# Shaping a minibinder against a Streptomyces NEW3 domain-containing protein

The target is a NEW3 domain-containing protein from Streptomyces.

Target sequence, possibly a single domain of the protein: MRSSWVDDHRRKPYGVSLQVASRDGKFLVAAAFANGSARPWTAARLALTAPDGWQVRSLGTVTTDRIRSGGRFAARWEVTPAADTDQGRLTARGTATHAGAVVTYAAQALAGK

Starting minibinder: EITITVGTDVPNQEDSLKFTDKLHKLLLKEGYKILISNVEQWPLGDEDEPHSEDSPLYVERTFIVEKED

Predicted complex (target, then binder):
């Protein structure tokens, strides 16, 4: 019988991954920006967008000068939803320079009850 | 505690971004508490080419949920 490991992949994650965890009325959000290319990425950045009225607080660095081939960069945020809000869409966007051109990736998840 | 993992190929990032929005909302409507929601993505094209929002990819979504009392 087929299982989730059978759908697991021939390739490592590439681009942006996003995890949203609920805790104490807030969300702990982590994103990773994975460079699956054969070349380094430079001037890499992760940004998190939340709906109007939601508070987004970074828990550390959101930029890095370089992500090596096969490497990754991670950022974390604490997100406080607006009062009386059931759900909101969170978008993590990563940008970097790849061989002189800007590349952009994103991942999105609903957060809420 | 229940883990739900689904994945699919999609032709672009817009489809990836919307892939499980309906499943998320259904889980909440049916009384589940979503403890963790995770998204991972894999490009399907050549590693040497820049990827864009029009590039095909495989997206995998994982929910860790429990039924509220």
């Amino acid at each position: 019988m087929r299982s989730s490991w059978v759908d697991d992949h021939r390739r490592k994650p590439y681009g942006v991954s996003l995890q949203v965890a609920s805790r104490d009325g807030k969300f702990l959000v982590a994103a990773a920006f994975a460079n699956g290319s054969a070349r380094p990425w430079t001037a890499a950045r992760l940004a998190l967008t939340a709906p109007d009225g939601w508070q987004v607080r970074s828990l550390g660095t959101v930029t890095t000068d370089r992500i090596r081939s096969g490497g990754r960069f991670a950022a974390r945020w604490e997100v406080t939803p607006a009062a009386d809000t059931d759900q909101g869409r969170l978008t993590a966007r990563g940008t970097a320079t790849h061989a002189g051109a800007v590349v952009t990736y994103a991942a999105q998840a609903l957060a809420g009850k | 505690e229940i883990t739900i993992t689904v994945g699919t190929d999609v032709p672009n990032q817009e489809d990836s971004l919307k892939f499980t929005d309906k499943l998320h909302k259904l889980l909440l409507k049916e009384g589940y508490k979503i403890l963790i929601s995770n998204v991972e993505q894999w490009p399907l094209g050549d590693e040497d080419e820049p990827h864009s929002e029009d590039s095909p990819l495989y997206v995998e979504r994982t929910f860790i949920v429990e039924k509220e009392d």

Nothing here is measured; every structure and every outcome is a computed prediction.

## The second strand and the helix face

The binder with p.Ile36His is predicted to underperform the starting design. Ile36, on the binder's second strand, rests against target Gln19 and Ala21, and histidine reaches the same pair. A polar ring may suit this patch less well than an aliphatic side chain, although contacts elsewhere change too. Ile36 stays.

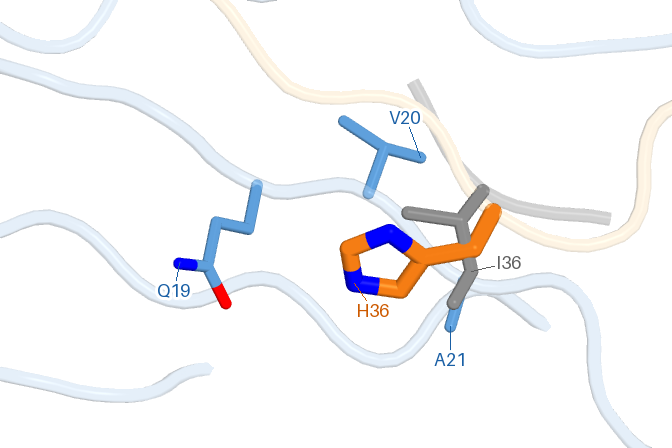
The p.Ile36His swap beside target Gln19, Val20 and Ala21, with the old side chain in gray, the new one in orange and the target's residues in blue. The close-ups each come from a single predicted structure, whose polar contacts are dashed; some don't hold up in repeat predictions, and the text doesn't count them.

According to the prediction, p.Lys25Thr makes the binder no better or worse at holding the target. Lys25, on the binder's first helix, lies against target Leu110, which the shorter threonine only grazes. That contact seems to contribute little by itself, and the swap is not kept.

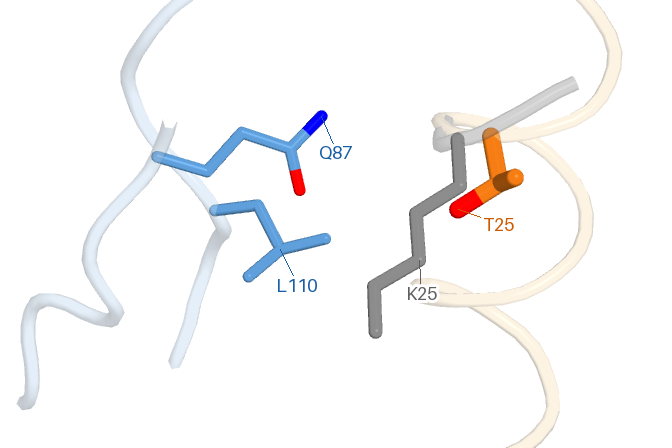
The p.Lys25Thr swap near target Gln87 and Leu110.

Consider p.His24Ile, which worsens predicted binding. His24 sits on the same helix and also touches target Leu110. The candidate cannot be placed reliably on the target, so there are no new contacts to explain the loss. Histidine is retained.

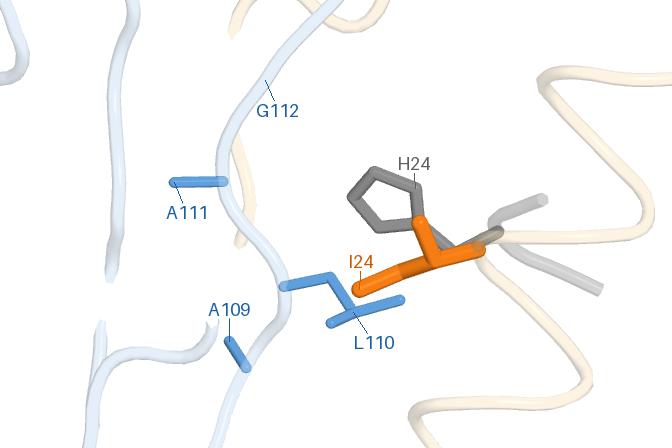
The p.His24Ile candidate laid onto the earlier design's pose, with target Ala109 through Gly112.

Computed scoring of p.Leu17Ile places it far above the starting design. Both side chains reach from the helix to target Gln108, but new contacts appear elsewhere. Binder His24 and Asp48 hydrogen-bond to the backbone of target Gly112 and Ala38, respectively, and binder Glu47 forms a salt bridge with target Lys12. Isoleucine branches closer to the backbone than leucine, and that shape may seat the whole binder more favorably. This candidate becomes the best design so far.

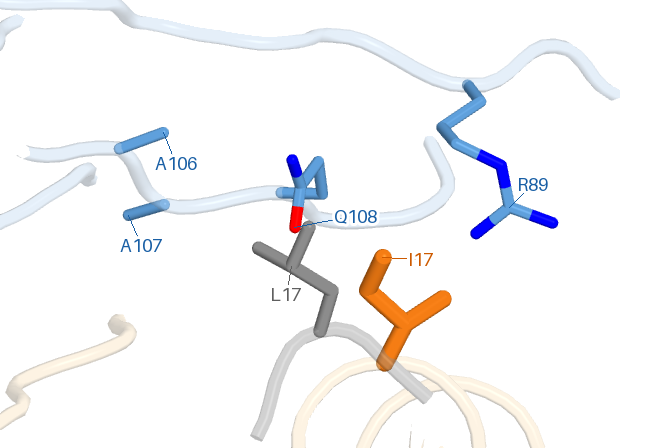
The p.Leu17Ile swap with target Arg89 and Ala106 through Gln108.

For p.Leu28Trp/p.Trp42Arg, the predicted effect is inconsequential. On the helix, Trp28 trades leucine's contact with target Lys113 for Gln87 and Leu110 through Gly112. On the strand, Arg42 keeps the hydrogen bond to the target's Lys12 backbone, adds one to its His9 backbone, and leans on its Tyr14 instead of Pro13. Binder His24 loses its bond to target Gly112. The swaps could each be neutral or could cancel, and neither is kept.

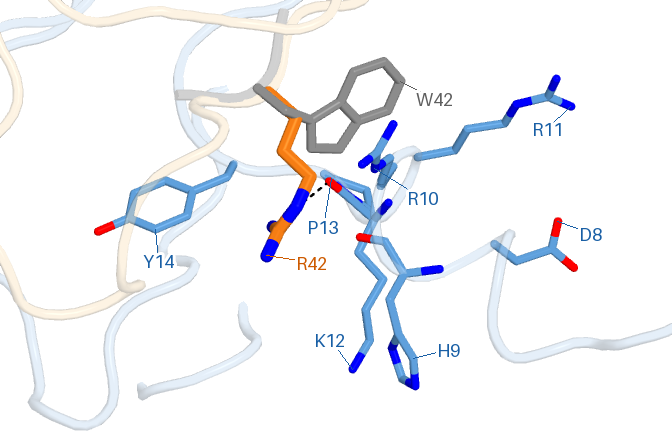
The p.Trp42Arg swap alongside target Asp8 through Tyr14.

Compared with the best design so far, the binder carrying p.Thr20Ser shows a gain in predicted affinity. Thr20, on the helix, only brushes target Gln108, and serine makes no lasting contact, so the interface does not explain the gain. Removing a beta-branched side chain here may ease the helix's own packing. Ser20 is carried forward with Ile17.

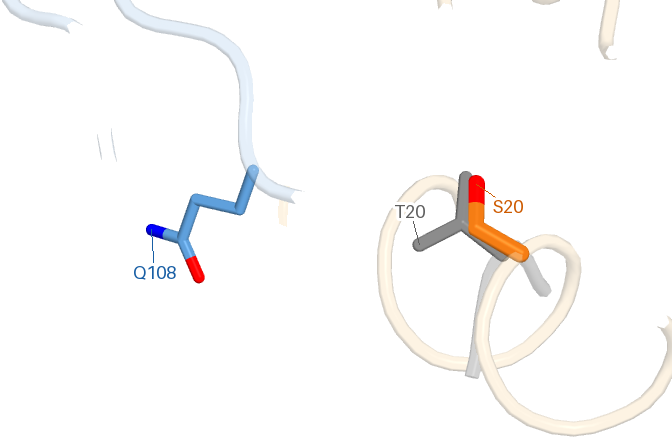
The p.Thr20Ser swap near target Gln108.

## The strand pairing

The binder with p.Leu28Arg/p.Ser37Ala is expected to underperform the best design so far. Arg28 keeps the helix's contact with target Lys113 and adds a hydrogen bond to that residue's backbone. Ala37 pairs with target Val20 just as serine does, since this bond uses only main-chain atoms. Although new contacts form elsewhere, binder His24 loses its bond to target Gly112, and binder Lys25 leaves target Leu110. Neither swap can be blamed alone, and both are dropped.

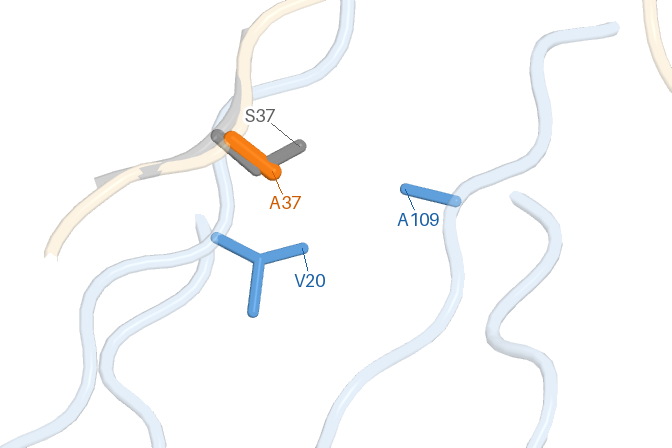
The p.Ser37Ala swap with target Val20 and Ala109.

According to the prediction, p.Glu40Tyr makes the binder worse at holding the target. Glu40, on the second strand, scarcely reaches target Ser17, whereas tyrosine settles against it. However, hydrogen bonds disappear between binder Trp42 and the target's Lys12 backbone, and between binder His51 and target Tyr105. Making room for the ring may disturb more than its packing repays, and Glu40 stays.

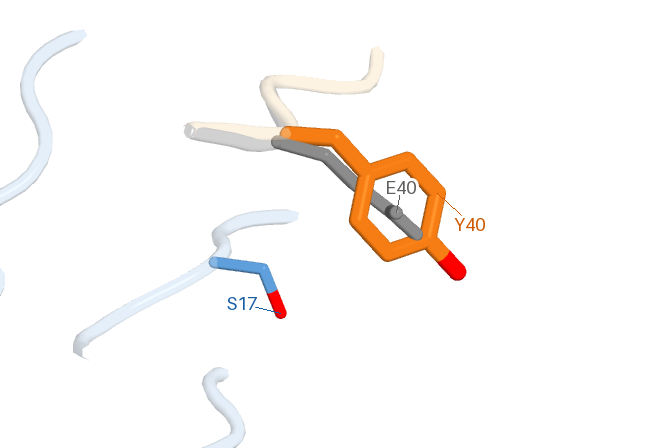
The p.Glu40Tyr swap beside target Ser17.

Consider p.Val39Ile, which leaves predicted binding about where it is. The backbone pairing with target Leu18 persists, and the larger side chain now touches that leucine as well. Meanwhile, binder Gln13 loses its hydrogen bond to the target's Ala106 backbone. Either beta-branched residue appears to suit this strand position, and valine remains.

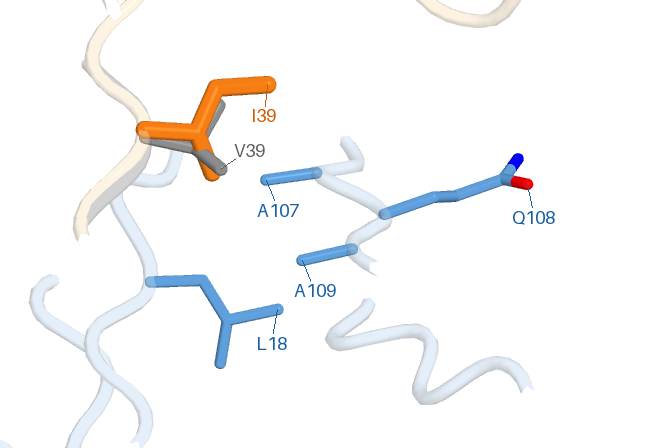
The p.Val39Ile swap with target Leu18 and Ala107 through Ala109.

## The helix and the loop

Computed scoring of p.Gln13Leu places it below the best design so far. From the helix, the Gln13 amide hydrogen-bonds to the backbone of target Ala106, while leucine cannot form that bond and hardly meets the residue. A polar side chain seems preferable, though the previous candidate loses the same bond without penalty, so the bond is an incomplete explanation. Gln13 is kept.

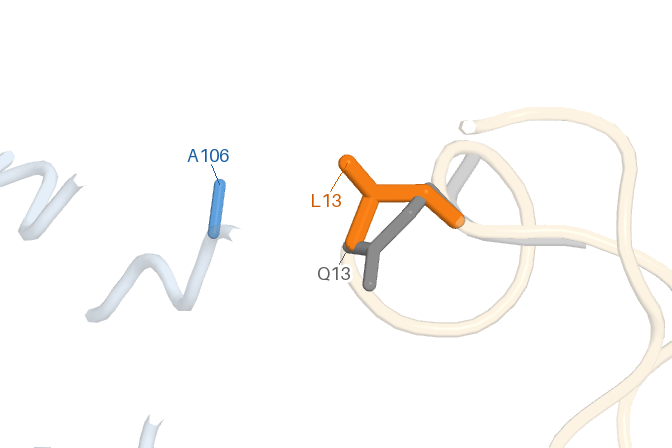
The p.Gln13Leu swap near target Ala106.

For p.Glu47Pro/p.His51Tyr, the predicted effect is beneficial. Both positions lie in the binder loop after the second strand. Pro47 gives up glutamate's salt bridge to target Lys12 and backbone hydrogen bond to target Tyr14, but nestles against target Tyr14, Ser37 and now Gly36. Tyr51 still touches target Tyr105, without histidine's hydrogen bond to it or contact with target Tyr14.

Along the strand, binder Gln41 gains hydrogen bonds to the target backbone at Tyr14 and Val16, and binder Ile34 gains one to target Ser22, while binder Gln13 and Trp42 lose bonds. Proline restricts backbone motion, so a stiffer loop may help the strands pair, but this candidate alone cannot divide the credit. Both swaps are carried forward.

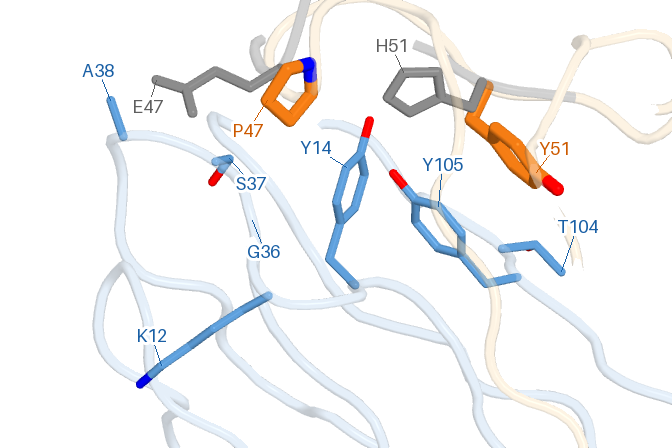
The p.Glu47Pro/p.His51Tyr swaps among target Lys12, Tyr14, Gly36, Ser37 and Tyr105.

Compared with the best design so far, the binder carrying p.Ile17Leu shows a loss of predicted affinity. The restored leucine touches target Arg89 as well as Gln108, while binder Asp21 comes away from target Leu110, among other rearrangements. Isoleucine thus wins in two backgrounds, which suggests that its shape matters more than leucine's wider reach. Ile17 stays.

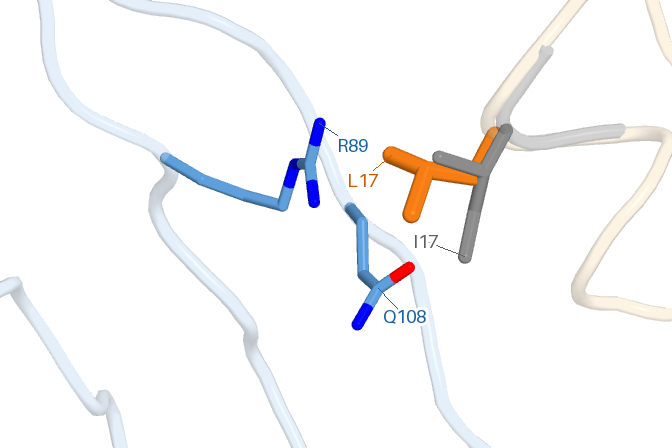
The p.Ile17Leu swap beside target Arg89 and Gln108.

The binder with p.Pro47Val is predicted to underperform the best design so far. Valine keeps contact with target Tyr14 but not Gly36 or Ser37, and the binder moves on the target. Other contacts form, yet binder Gln41 loses its bonds to target Tyr14 and Val16, and binder Pro43 its bond to Tyr14. A nonpolar side chain of similar size apparently cannot replace the ring, and Pro47 remains.

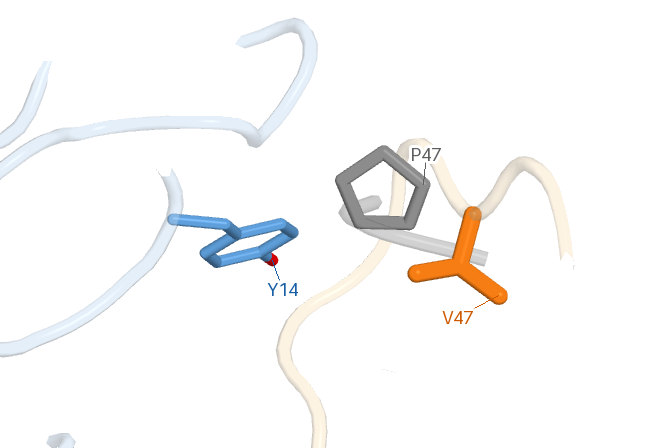
The p.Pro47Val swap at target Tyr14, with the old binder laid onto the new pose.

According to the prediction, p.His24Asp makes the binder far worse at holding the target. Aspartate still touches target Leu110, but hydrogen-bonds to its backbone instead of that of target Gly112. The binder changes position: its Asp21 and Lys25 leave target Leu110, and its Leu28 leaves target Lys113. A short, charged side chain beside a hydrophobic leucine plausibly unseats this stretch of helix. The swap is discarded.

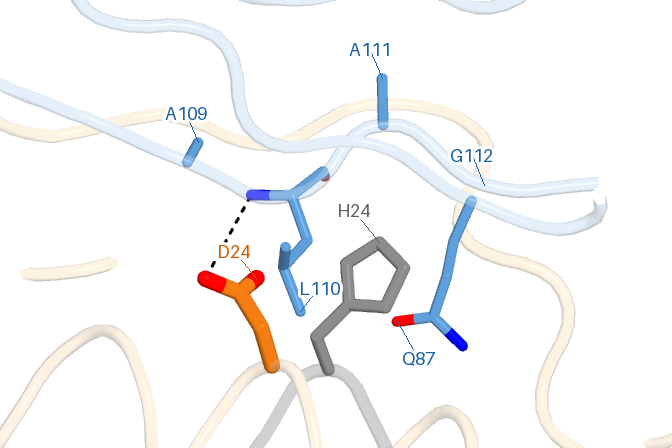
The p.His24Asp swap with target Gln87 and Ala109 through Gly112.

Consider p.Pro47Glu, which weakens predicted binding. Glutamate makes a backbone hydrogen bond to target Tyr14 but lacks proline's packing against target Tyr14, Gly36 and Ser37. As with valine, binder Gln41 loses its bonds to target Tyr14 and Val16. Because binder Tyr51 is unchanged, this reversal isolates a benefit from proline and supports the idea that it organizes the neighboring strand. Pro47 is kept.

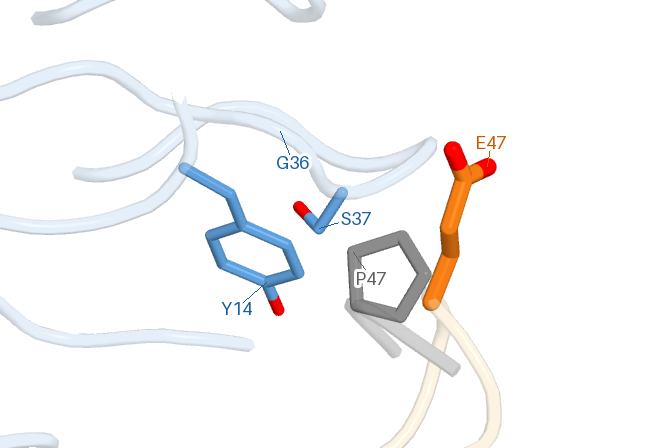
The p.Pro47Glu swap near target Tyr14, Gly36 and Ser37.

## Side chains across the paired strands

Computed scoring of p.Ile36Leu places it about level with the best design so far. Leucine covers target Gln19 and Ala21 just as isoleucine does. Taken with the histidine candidate, this suggests that aliphatic character matters more here than branching, in contrast to binder position 17. Ile36 stays.

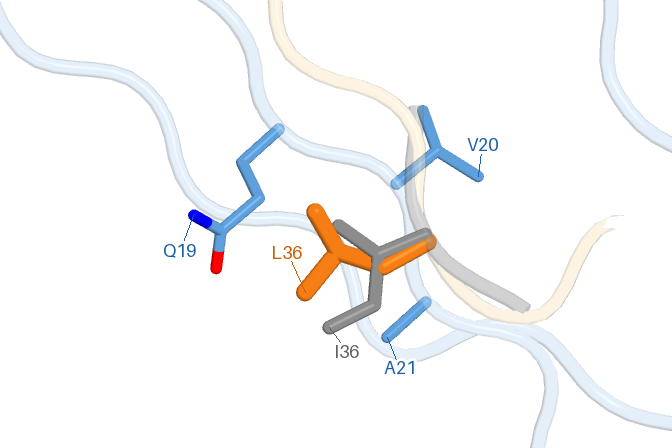
The p.Ile36Leu swap beside target Gln19, Val20 and Ala21.

## The whole interface

The best design overall carries p.Leu17Ile/p.Thr20Ser/p.Glu47Pro/p.His51Tyr. It is predicted to bind far better than the starting design, and its interface is modelled with confidence.

Final sequence: EITITVGTDVPNQEDSIKFSDKLHKLLLKEGYKILISNVEQWPLGDPDEPYSEDSPLYVERTFIVEKED

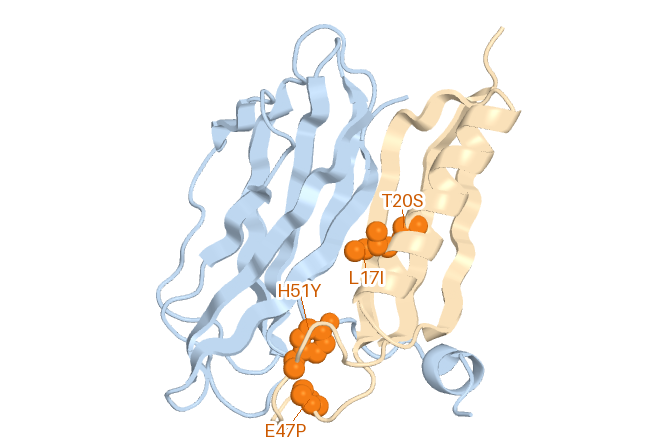
The final complex, with the target in pale blue, the binder in pale orange and the side chains that differ from the start as orange spheres.

The predictions favor a binder strand whose residues 35, 37, 39 and 41 pair with the target backbone at Ser22, Val20, Leu18 and Tyr14. Along it, isoleucine or leucine suits position 36, and valine or isoleucine suits position 39. In the loop, they favor Pro47 against target Tyr14, Gly36 and Ser37; binder Tyr51 meets target Tyr105, but its separate value is unresolved.

On the helix, they favor Ile17 against target Gln108, His24 against target Leu110 and Gly112, a polar glutamine at 13 and a small serine at 20. The binder residues they disfavor are leucine at 13 or 17, histidine at 36, tyrosine at 40, valine or glutamate at 47, and isoleucine or especially aspartate at 24.